# Shaping a nanobody around a target phenylalanine

A loop phenylalanine is the landmark of this site on a thiamine-binding protein domain-containing protein from Actinomycetota. Beside it run strands carrying several acidic side chains. The binder is a nanobody, with three variable loops (CDR1 to CDR3) on a supporting framework.

Target sequence: MADITIEFTIEPFTDGAPGAHVTRAIEAVEALGISVEIGPFGSTVRVDETRAGEVLSALTTAAYANGATHVTIDTEKSASA

Starting nanobody: EVQLVESGGGVVQPGGSLRLSCAASGSTSGIRHEYWYRQAAGIERELIATINRHGRTYYVDSVKGRFTISRDNSENTMYLQMNSLRAEDTGLYYCAAWVREPDDYYAYWGQGTLVTVSS

In silico complex, binder last:
Amino acid sequence: MADITIEFTIEPFTDGAPGAHVTRAIEAVEALGISVEIGPFGSTVRVDETRAGEVLSALTTAAYANGATHVTIDTEKSASA
Amino acid sequence: EVQLVESGGGVVQPGGSLRLSCAASGSTSGIRHEYWYRQAAGIERELIATINRHGRTYYVDSVKGRFTISRDNSENTMYLQMNSLRAEDTGLYYCAAWVREPDDYYAYWGQGTLVTVSS
Repeated sequence: MADITIEFTIEPFTDGAPGAHVTRAIEAVEALGISVEIGPFGSTVRVDETRAGEVLSALTTAAYANGATHVTIDTEKSASA
Repeated sequence: EVQLVESGGGVVQPGGSLRLSCAASGSTSGIRHEYWYRQAAGIERELIATINRHGRTYYVDSVKGRFTISRDNSENTMYLQMNSLRAEDTGLYYCAAWVREPDDYYAYWGQGTLVTVSS
């Protein structure tokens, strides 16, 4: 079963704690039962290919509803181990 | 893994220009985002500019219109052109990269290059 890795960043970038545009987007993805790994420069999600679309919908909808001005998303099949 | 080495720092008068370089080596095909940060004495490191692998750039307000980030993919080198330099731009400038590797994403940092703007 192929996994899809989704990496995303959400602008504007903020000093200190992330703003609502970021926190709400992460919450929206986690509400689907999918764990978000928050890194120092971006966030990542690993999902199977049948669920990748719903993750993209949740994160973009929540980000723009909460003040995002730009969302960058990379999706890619995970390398087989 | 990725190694990052900054260069191009130096002493410059207010109003002058400098061009910083960040040369990447190692597993560079996985680089997704690159960043310039700076750190003045006694202050936490602050983001100043970003570029992603698609060429989208972002600048904090304090450098907009004065600094330009760019990338030469054939040389795996990111640049920061700094114009109209001010005393408050003095600090240690770091590059950083957000890199996809087979198992996860990792952050890598350079060691810094010093920029001094003195009157």

All structures and outcomes here are computed predictions, untested by experiment. Numbering is sequential along each chain and follows no antibody scheme.

At the start, binder Tyr35, Tyr37, Ala96, Trp98, Ala107 and Trp109 surround that phenylalanine, target Phe41. Binder Arg32, Arg53 and Arg56 form salt bridges with target Glu76, Asp74 and Glu11, respectively. Every replacement is in the binder, and each mutant is compared with its parent, the best design so far.

## 1. Thr50Val/Asp103Arg

Is Thr50Val/Asp103Arg bad news for binding? Yes, predicted binding suffers badly, and the parent stays. Thr50 in CDR2 only grazes target Phe13, as Asp103 in CDR3 does target Arg46, yet the mutant cannot be placed reliably. An arginine near target Arg46 might be repelled, but this pair does not separate that effect from the loss of the threonine hydroxyl.

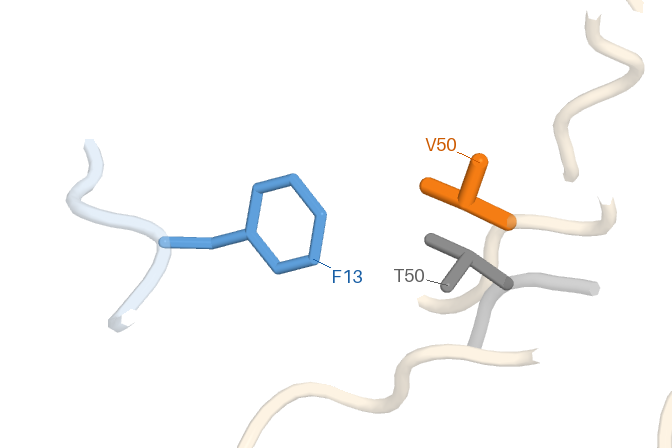
Thr50Val near target Phe13, with the old side chain gray, the new one orange and the target blue. These views use one predicted model apiece and draw its polar contacts as dashes; the description keeps to bonds found in a majority of the models.

## 2. His33Arg

Does His33Arg improve recognition of the target? Yes, predicted recognition improves, and this mutant becomes the parent. His33 in CDR1 hydrogen-bonds to target Glu7 and rests against target Thr9. Arginine keeps only the Thr9 contact, while binder Trp98 loses touch with target Gly39. A positive charge may suit the acidic surroundings, but the contacts themselves do not explain the gain.

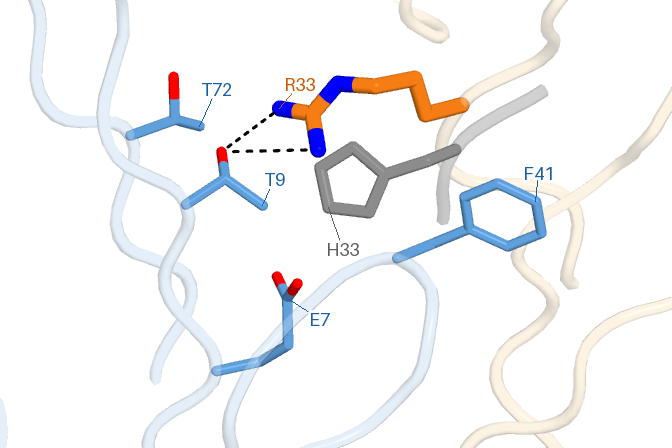
His33Arg with target Glu7, Thr9, Phe41 and Thr72.

## 3. Asp104Tyr

Is there any binding benefit from Asp104Tyr? None: it is a predicted liability and is dropped. Asp104 in CDR3 lies near target Glu37, another negative charge, while tyrosine finds no lasting partner. Removing a like-charge pair would ordinarily seem helpful, so the contacts leave this loss unexplained.

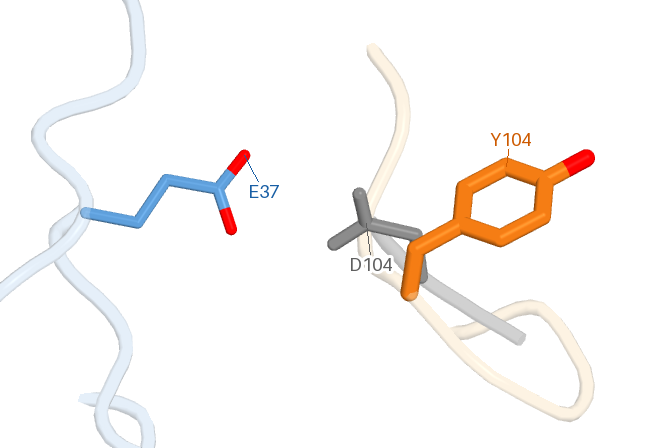
Asp104Tyr with target Glu37.

## 4. Tyr35Asn/Thr50Val

Would the Tyr35Asn/Thr50Val mutant lose grip on the target? Yes, its modelled grip loosens greatly, and neither replacement is kept. Tyr35 in CDR1 lies against target Phe41 and hydrogen-bonds to its backbone, while binder Thr50 now contacts target Phe13. The mutant has no dependable bound position. Small, polar asparagine may cover a phenyl ring poorly, though either replacement could be responsible.

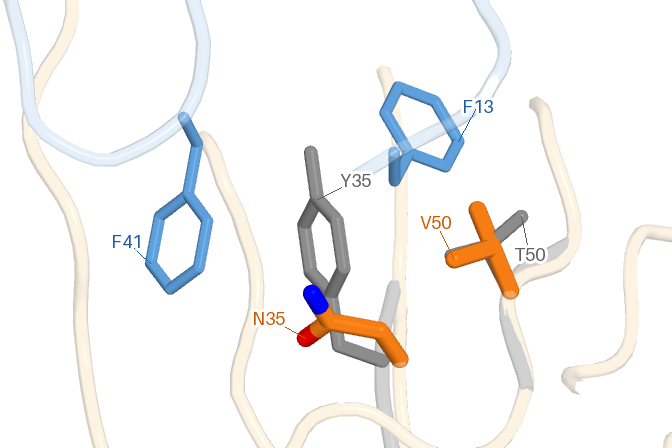
Tyr35Asn/Thr50Val laid onto the parent's pose, with target Phe13 and Phe41.

## 5. Tyr35Lys

What happens to binding with Tyr35Lys? It is predicted to fall sharply, so the parent stands. Lysine removes the ring that meets target Phe41 and the hydroxyl available to its backbone, and no convincing complex emerges. Its concentrated charge may be costly to bury among aromatic side chains.

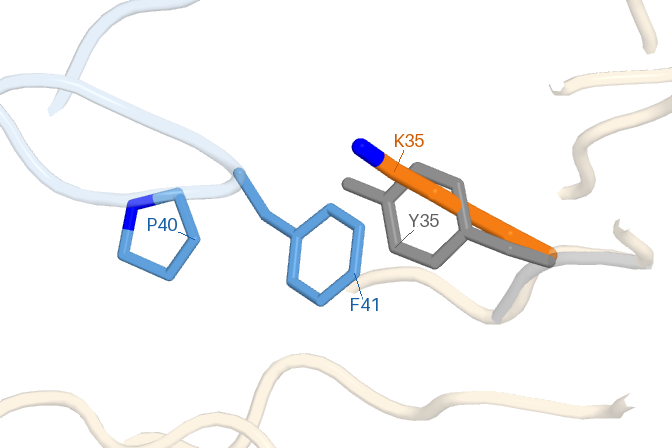
Tyr35Lys laid onto the parent's pose, with target Pro40 and Phe41.

## 6. Pro102Gly

Does Pro102Gly impair binding? No, it improves predicted binding and is carried forward. Pro102 in CDR3 only brushes target Ala79, and glycine makes no steady contact. The gains appear nearby: binder Asp103 now meets target Ser78 and hydrogen-bonds to the backbone of target Ala79, while binder Arg100 settles against target Thr5. Proline restricts a backbone, so glycine plausibly frees the loop to position these neighbors.

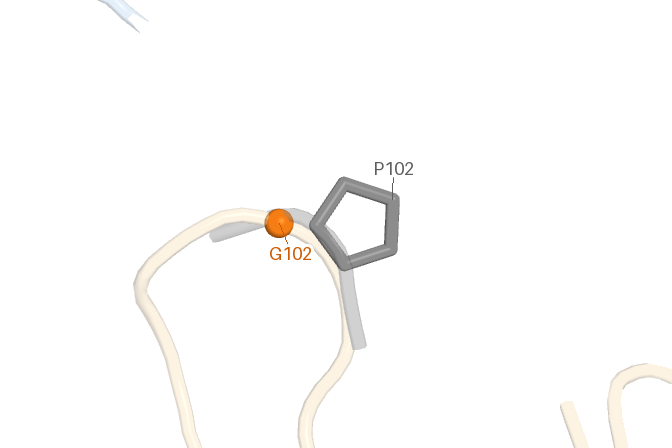
Pro102Gly, with no target residue close enough to be drawn.

## 7. Asp103Thr

Is Asp103Thr bad news for binding? Yes, computed binding suffers, and aspartate stays. Threonine preserves this CDR3 position's backbone hydrogen bond to target Arg46. However, it loses the packing against target Ser78 and Ala79 and the hydrogen bond to the latter's backbone. The neutral, branched side chain seems less able to hold the target's tail.

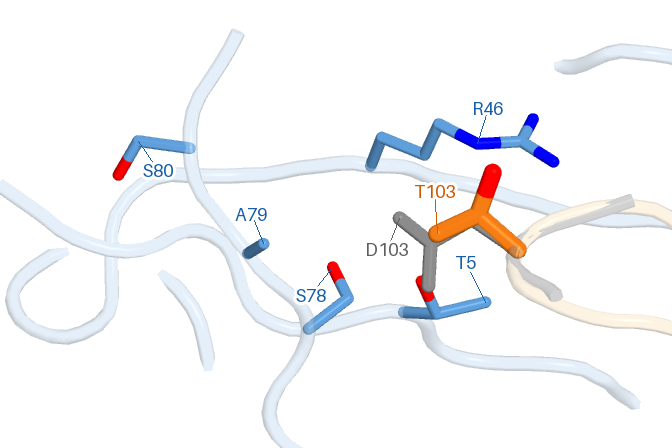
Asp103Thr with target Thr5, Arg46, Ser78, Ala79 and Ser80.

## 8. Arg56His/Trp98Leu

Does Arg56His/Trp98Leu improve recognition? No, predicted recognition becomes far worse, and the pair is discarded. Arg56 in CDR2 forms a salt bridge with target Glu11 and both touches and hydrogen-bonds to target His70. Trp98 in CDR3 spans target Gly39 through Gly42 and hydrogen-bonds to target Glu7. With both side chains shortened, no reliable placement remains, and the blame cannot be divided.

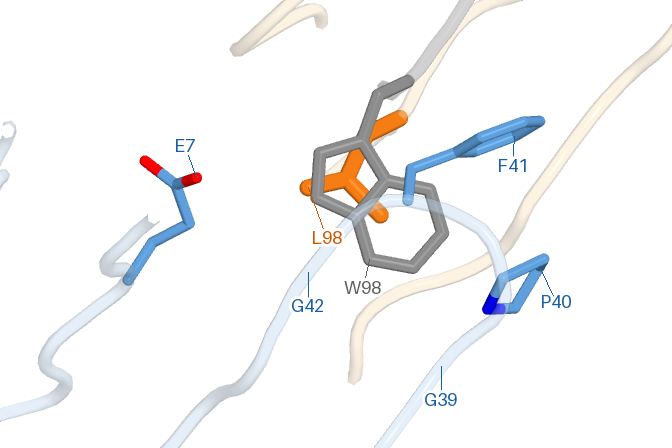
Trp98Leu with target Glu7 and Gly39 through Gly42.

## 9. Tyr35Arg

Does Tyr35Arg bring any binding benefit? Neither benefit nor harm is predicted, so the parent is unchanged. Arginine still lies against target Phe41 but loses the backbone hydrogen bond. Meanwhile, binder Arg53 gains a salt bridge to target Glu76, and binder His54 a hydrogen bond to target Asp74, which may compensate. Charge alone therefore cannot explain the lysine result; arginine's flat end, with its charge spread out, may imitate a ring better.

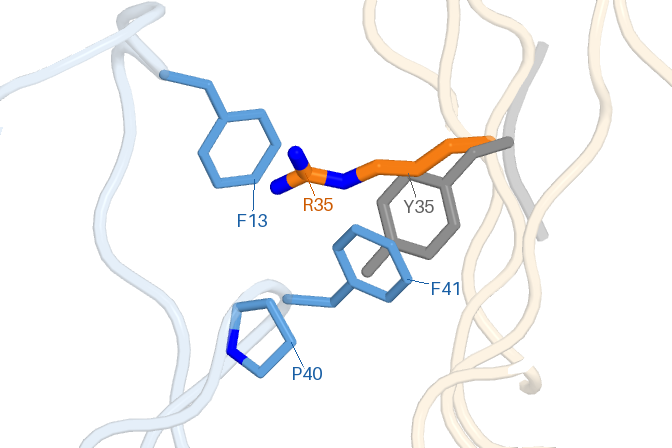
Tyr35Arg with target Phe13, Pro40 and Phe41.

## 10. Arg33Ala/Tyr35Leu

Would Arg33Ala/Tyr35Leu loosen the binder's grip? No, its predicted grip tightens, and both replacements enter the parent. By now Arg33 has a salt bridge to target Glu7, contact with target Thr9 and a hydrogen bond to the backbone of target Phe41. Alanine gives these up, and Leu35 keeps tyrosine's packing against target Phe41 without its hydrogen bond.

Elsewhere, binder Arg32 gains packing and a salt bridge with target Glu7, and binder His54 hydrogen-bonds to target Asp74. Binder Trp98 loses its hydrogen bond to target Glu7 and its contact with target Pro40, and binder Arg100 loses packing against target Glu76. A small residue at 33 may make room for Arg32, though this pair alone cannot assign credit.

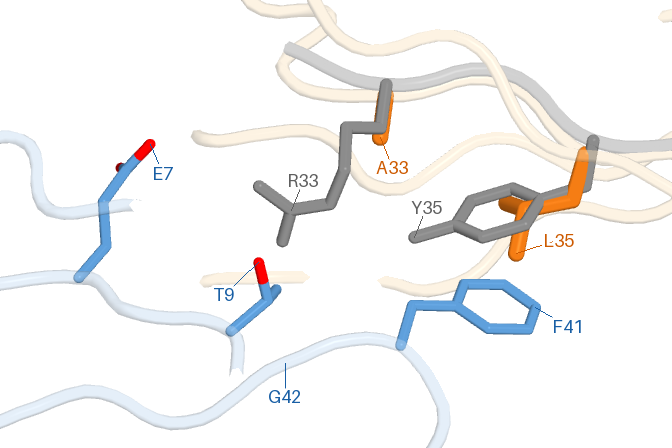
Arg33Ala/Tyr35Leu with target Glu7, Thr9, Phe41 and Gly42.

## 11. Arg56His/Tyr58Phe

How does binding respond to Arg56His/Tyr58Phe? It is expected to drop steeply, and the parent is retained. Tyr58 in CDR2 lies along target Glu11, Pro12 and Phe13 and hydrogen-bonds to the Phe13 backbone. Phenylalanine lacks its hydroxyl, while histidine is poorly suited to Arg56's salt bridge with target Glu11. Weakening neighboring polar links together may be why no trustworthy complex is found.

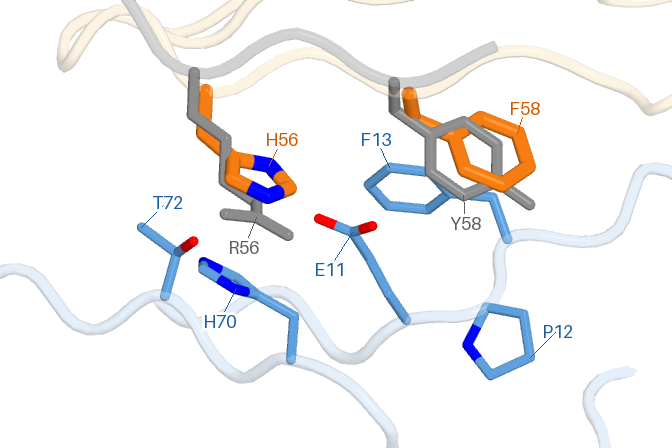
Arg56His/Tyr58Phe with target Glu11, Pro12, Phe13, His70 and Thr72.

## 12. Tyr105Asn

Does Tyr105Asn impair binding? Yes, modelled binding is severely impaired, so tyrosine stays. Tyr105 in CDR3 covers target Thr5, Glu7 and Thr44 and hydrogen-bonds to that glutamate. The mutant's position on the target is uncertain. Asparagine can form hydrogen bonds too, but probably lacks the reach and breadth to span these strands.

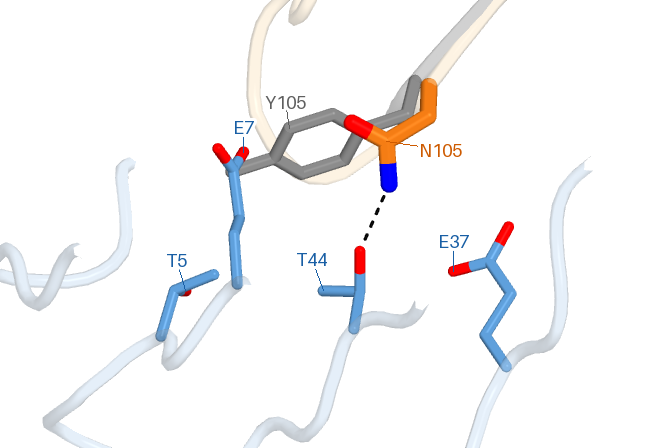
Tyr105Asn with target Thr5, Glu7, Glu37 and Thr44.

## 13. Leu35Tyr

Is Leu35Tyr bad news for binding? No, the prediction is about neutral, and the parent keeps leucine. Both side chains rest against target Phe41. Binder Asp103 gains hydrogen bonds to target Ser80, while binder Trp98 loses contact with target Glu7. Since restoring tyrosine changes so little, the gain in mutant 10 probably comes mainly from Arg33Ala.

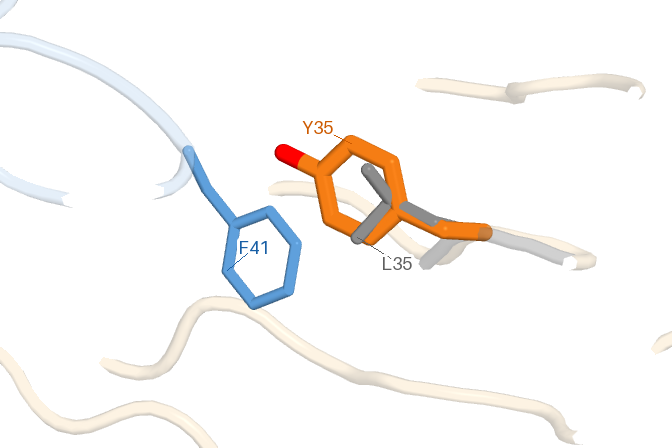
Leu35Tyr with target Phe41.

## 14. Arg56His/Trp98Phe

Does Arg56His/Trp98Phe give better recognition? No, computed recognition worsens greatly, and neither replacement is kept. In the parent, Arg56 holds target Glu11 and His70, and Trp98 covers target Glu7, Phe41, Gly42 and Thr44. The mutant finds no credible binding arrangement. Keeping a smaller aromatic ring at 98 is apparently not enough when Arg56 also changes.

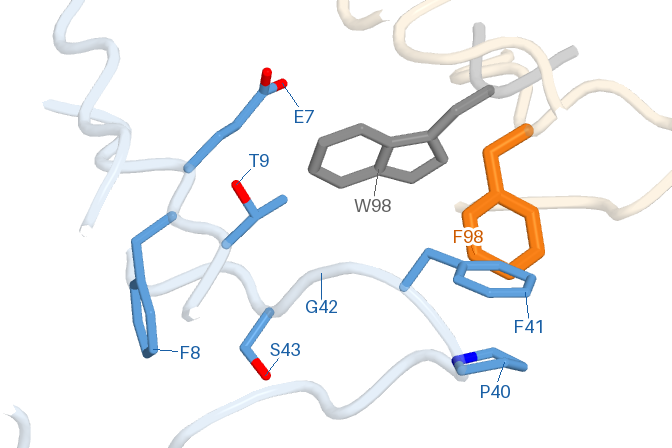
Trp98Phe with target Glu7 through Thr9 and Pro40 through Ser43.

## 15. Leu35Tyr/Arg56His

Is anything gained from Leu35Tyr/Arg56His? No, the pair is a predicted liability and is set aside. Tyr35 still meets target Phe41. His56 touches target Glu11 and His70, but trades the Glu11 salt bridge for a hydrogen bond and loses the hydrogen bond to His70. Binder Trp98 exchanges target Glu7 and Thr44 for Pro40, and binder Asp103 gains hydrogen bonds to target Ser80.

Leu35Tyr alone is neutral, so the shorter, mostly uncharged histidine is the likely cause. The larger losses in mutants 8, 11 and 14 suggest that their replacements at 98 and 58 add harm.

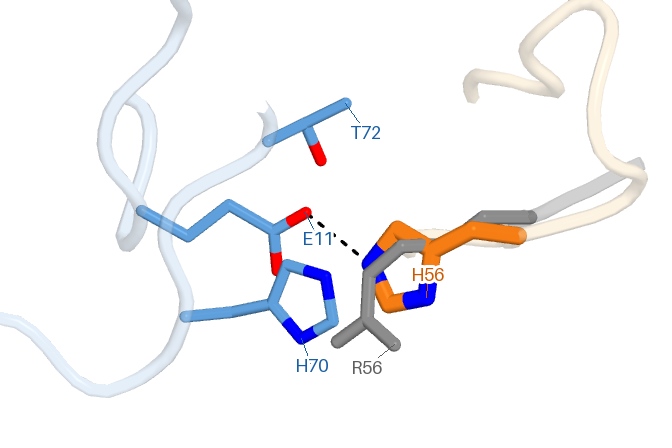
Arg56His with target Glu11, His70 and Thr72.

## 16. His54Tyr

Would the His54Tyr mutant lose grip? Yes, its grip is predicted to loosen, and histidine remains. His54 in CDR2 both nestles against target Asp74 and hydrogen-bonds to it. Tyrosine keeps the bond but loses the packing, perhaps because its longer side chain fits less closely. A new hydrogen bond between binder Asp103 and target Ser80 does not make up the difference.

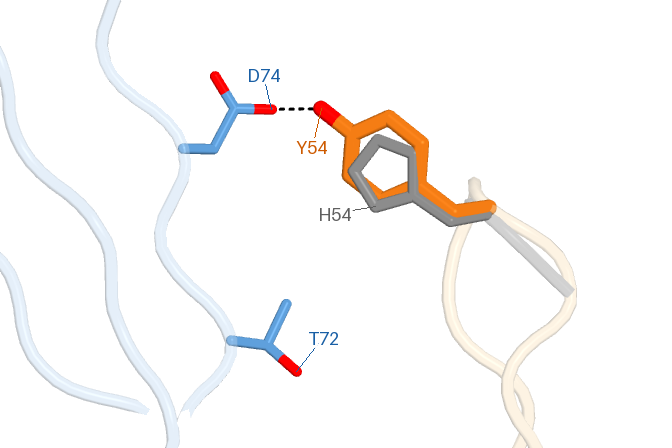
His54Tyr with target Thr72 and Asp74.

## 17. Gly102Asp

What happens to binding with Gly102Asp? Predicted binding falls a long way, so glycine stays. Gly102 hardly reaches target Ala79, so lost contacts do not explain why the mutant has no settled placement. Aspartate may restrict the CDR3 backbone, or crowd more negative charge among binder Glu101, Asp103 and Asp104.

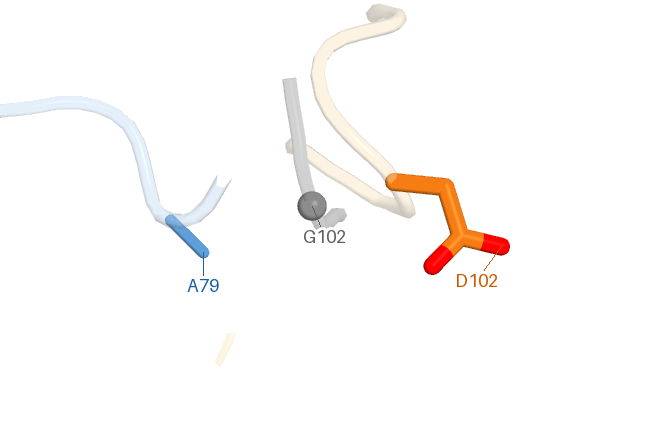
Gly102Asp with target Ala79.

## 18. Trp98Glu/Ala107Tyr

Does Trp98Glu/Ala107Tyr impair binding? Yes, the predicted damage is large, and the parent stands. Both CDR3 positions contact target Phe41 in the parent, whereas the mutant yields no reliable complex. Glutamate swaps a broad ring for a negative charge near target Glu7, and tyrosine may overfill alanine's space. Either could disrupt the pocket.

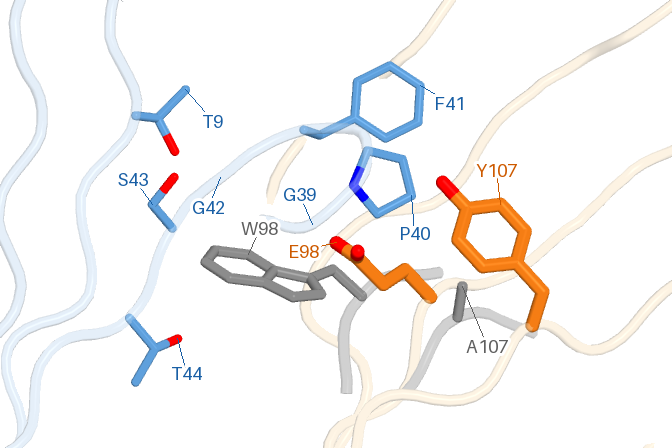
Trp98Glu/Ala107Tyr with target Thr9 and Gly39 through Thr44.

## 19. Arg32His

Is Arg32His bad news for binding? Yes, modelled binding suffers heavily, and arginine is kept. Arg32 in CDR1 lies against target Glu7 and forms salt bridges with both it and target Glu76. With histidine, the binder cannot be positioned with confidence. It probably lacks the length and steady positive charge needed to join these acids.

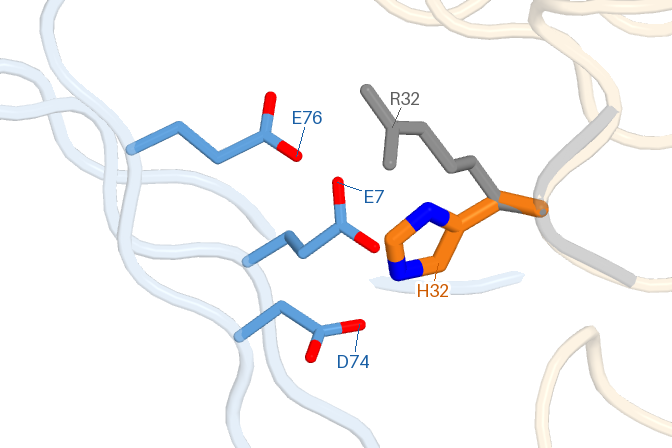
Arg32His laid onto the parent's pose, with target Glu7, Asp74 and Glu76.

## The resulting design and what the target wants

The best design overall is mutant 10, which differs from the start by His33Ala/Tyr35Leu/Pro102Gly. Its predicted binding is far better than the start's, and its interface is modelled with confidence.

Final nanobody: EVQLVESGGGVVQPGGSLRLSCAASGSTSGIRAELWYRQAAGIERELIATINRHGRTYYVDSVKGRFTISRDNSENTMYLQMNSLRAEDTGLYYCAAWVREGDDYYAYWGQGTLVTVSS

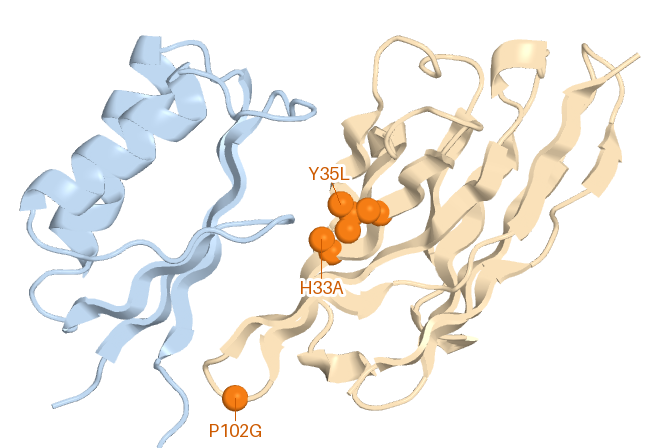
The final complex, with the target pale blue, the binder pale orange and the side chains that differ from the start as orange spheres.

The predictions favor a largely nonpolar pocket around target Phe41, built from binder Leu35, Tyr37, Ala96, Trp98, Ala107 and Trp109. Position 35 accepts leucine or tyrosine, and arginine in an earlier parent, but lysine fares very badly. Trp98 and Ala107 look worth keeping, although they are only replaced in double mutants.

Along the acidic strands, the predictions favor long, positive side chains: binder Arg32 for target Glu7 and Glu76, and binder Arg56 for target Glu11. Histidine appears a poor substitute at either position. Binder Arg53 and Arg100 add salt bridges but are never varied. Rings that both pack and hydrogen-bond complete the surface, with binder His54 at target Asp74, binder Tyr58 at target Phe13 and binder Tyr105 at target Glu7.

Finally, the predictions favor small residues where neighbors seem to need room or flexibility, with alanine at binder position 33 and glycine at 102. They disfavor proline and especially aspartate at 102, and prefer the existing aspartates to threonine at 103 or tyrosine at 104.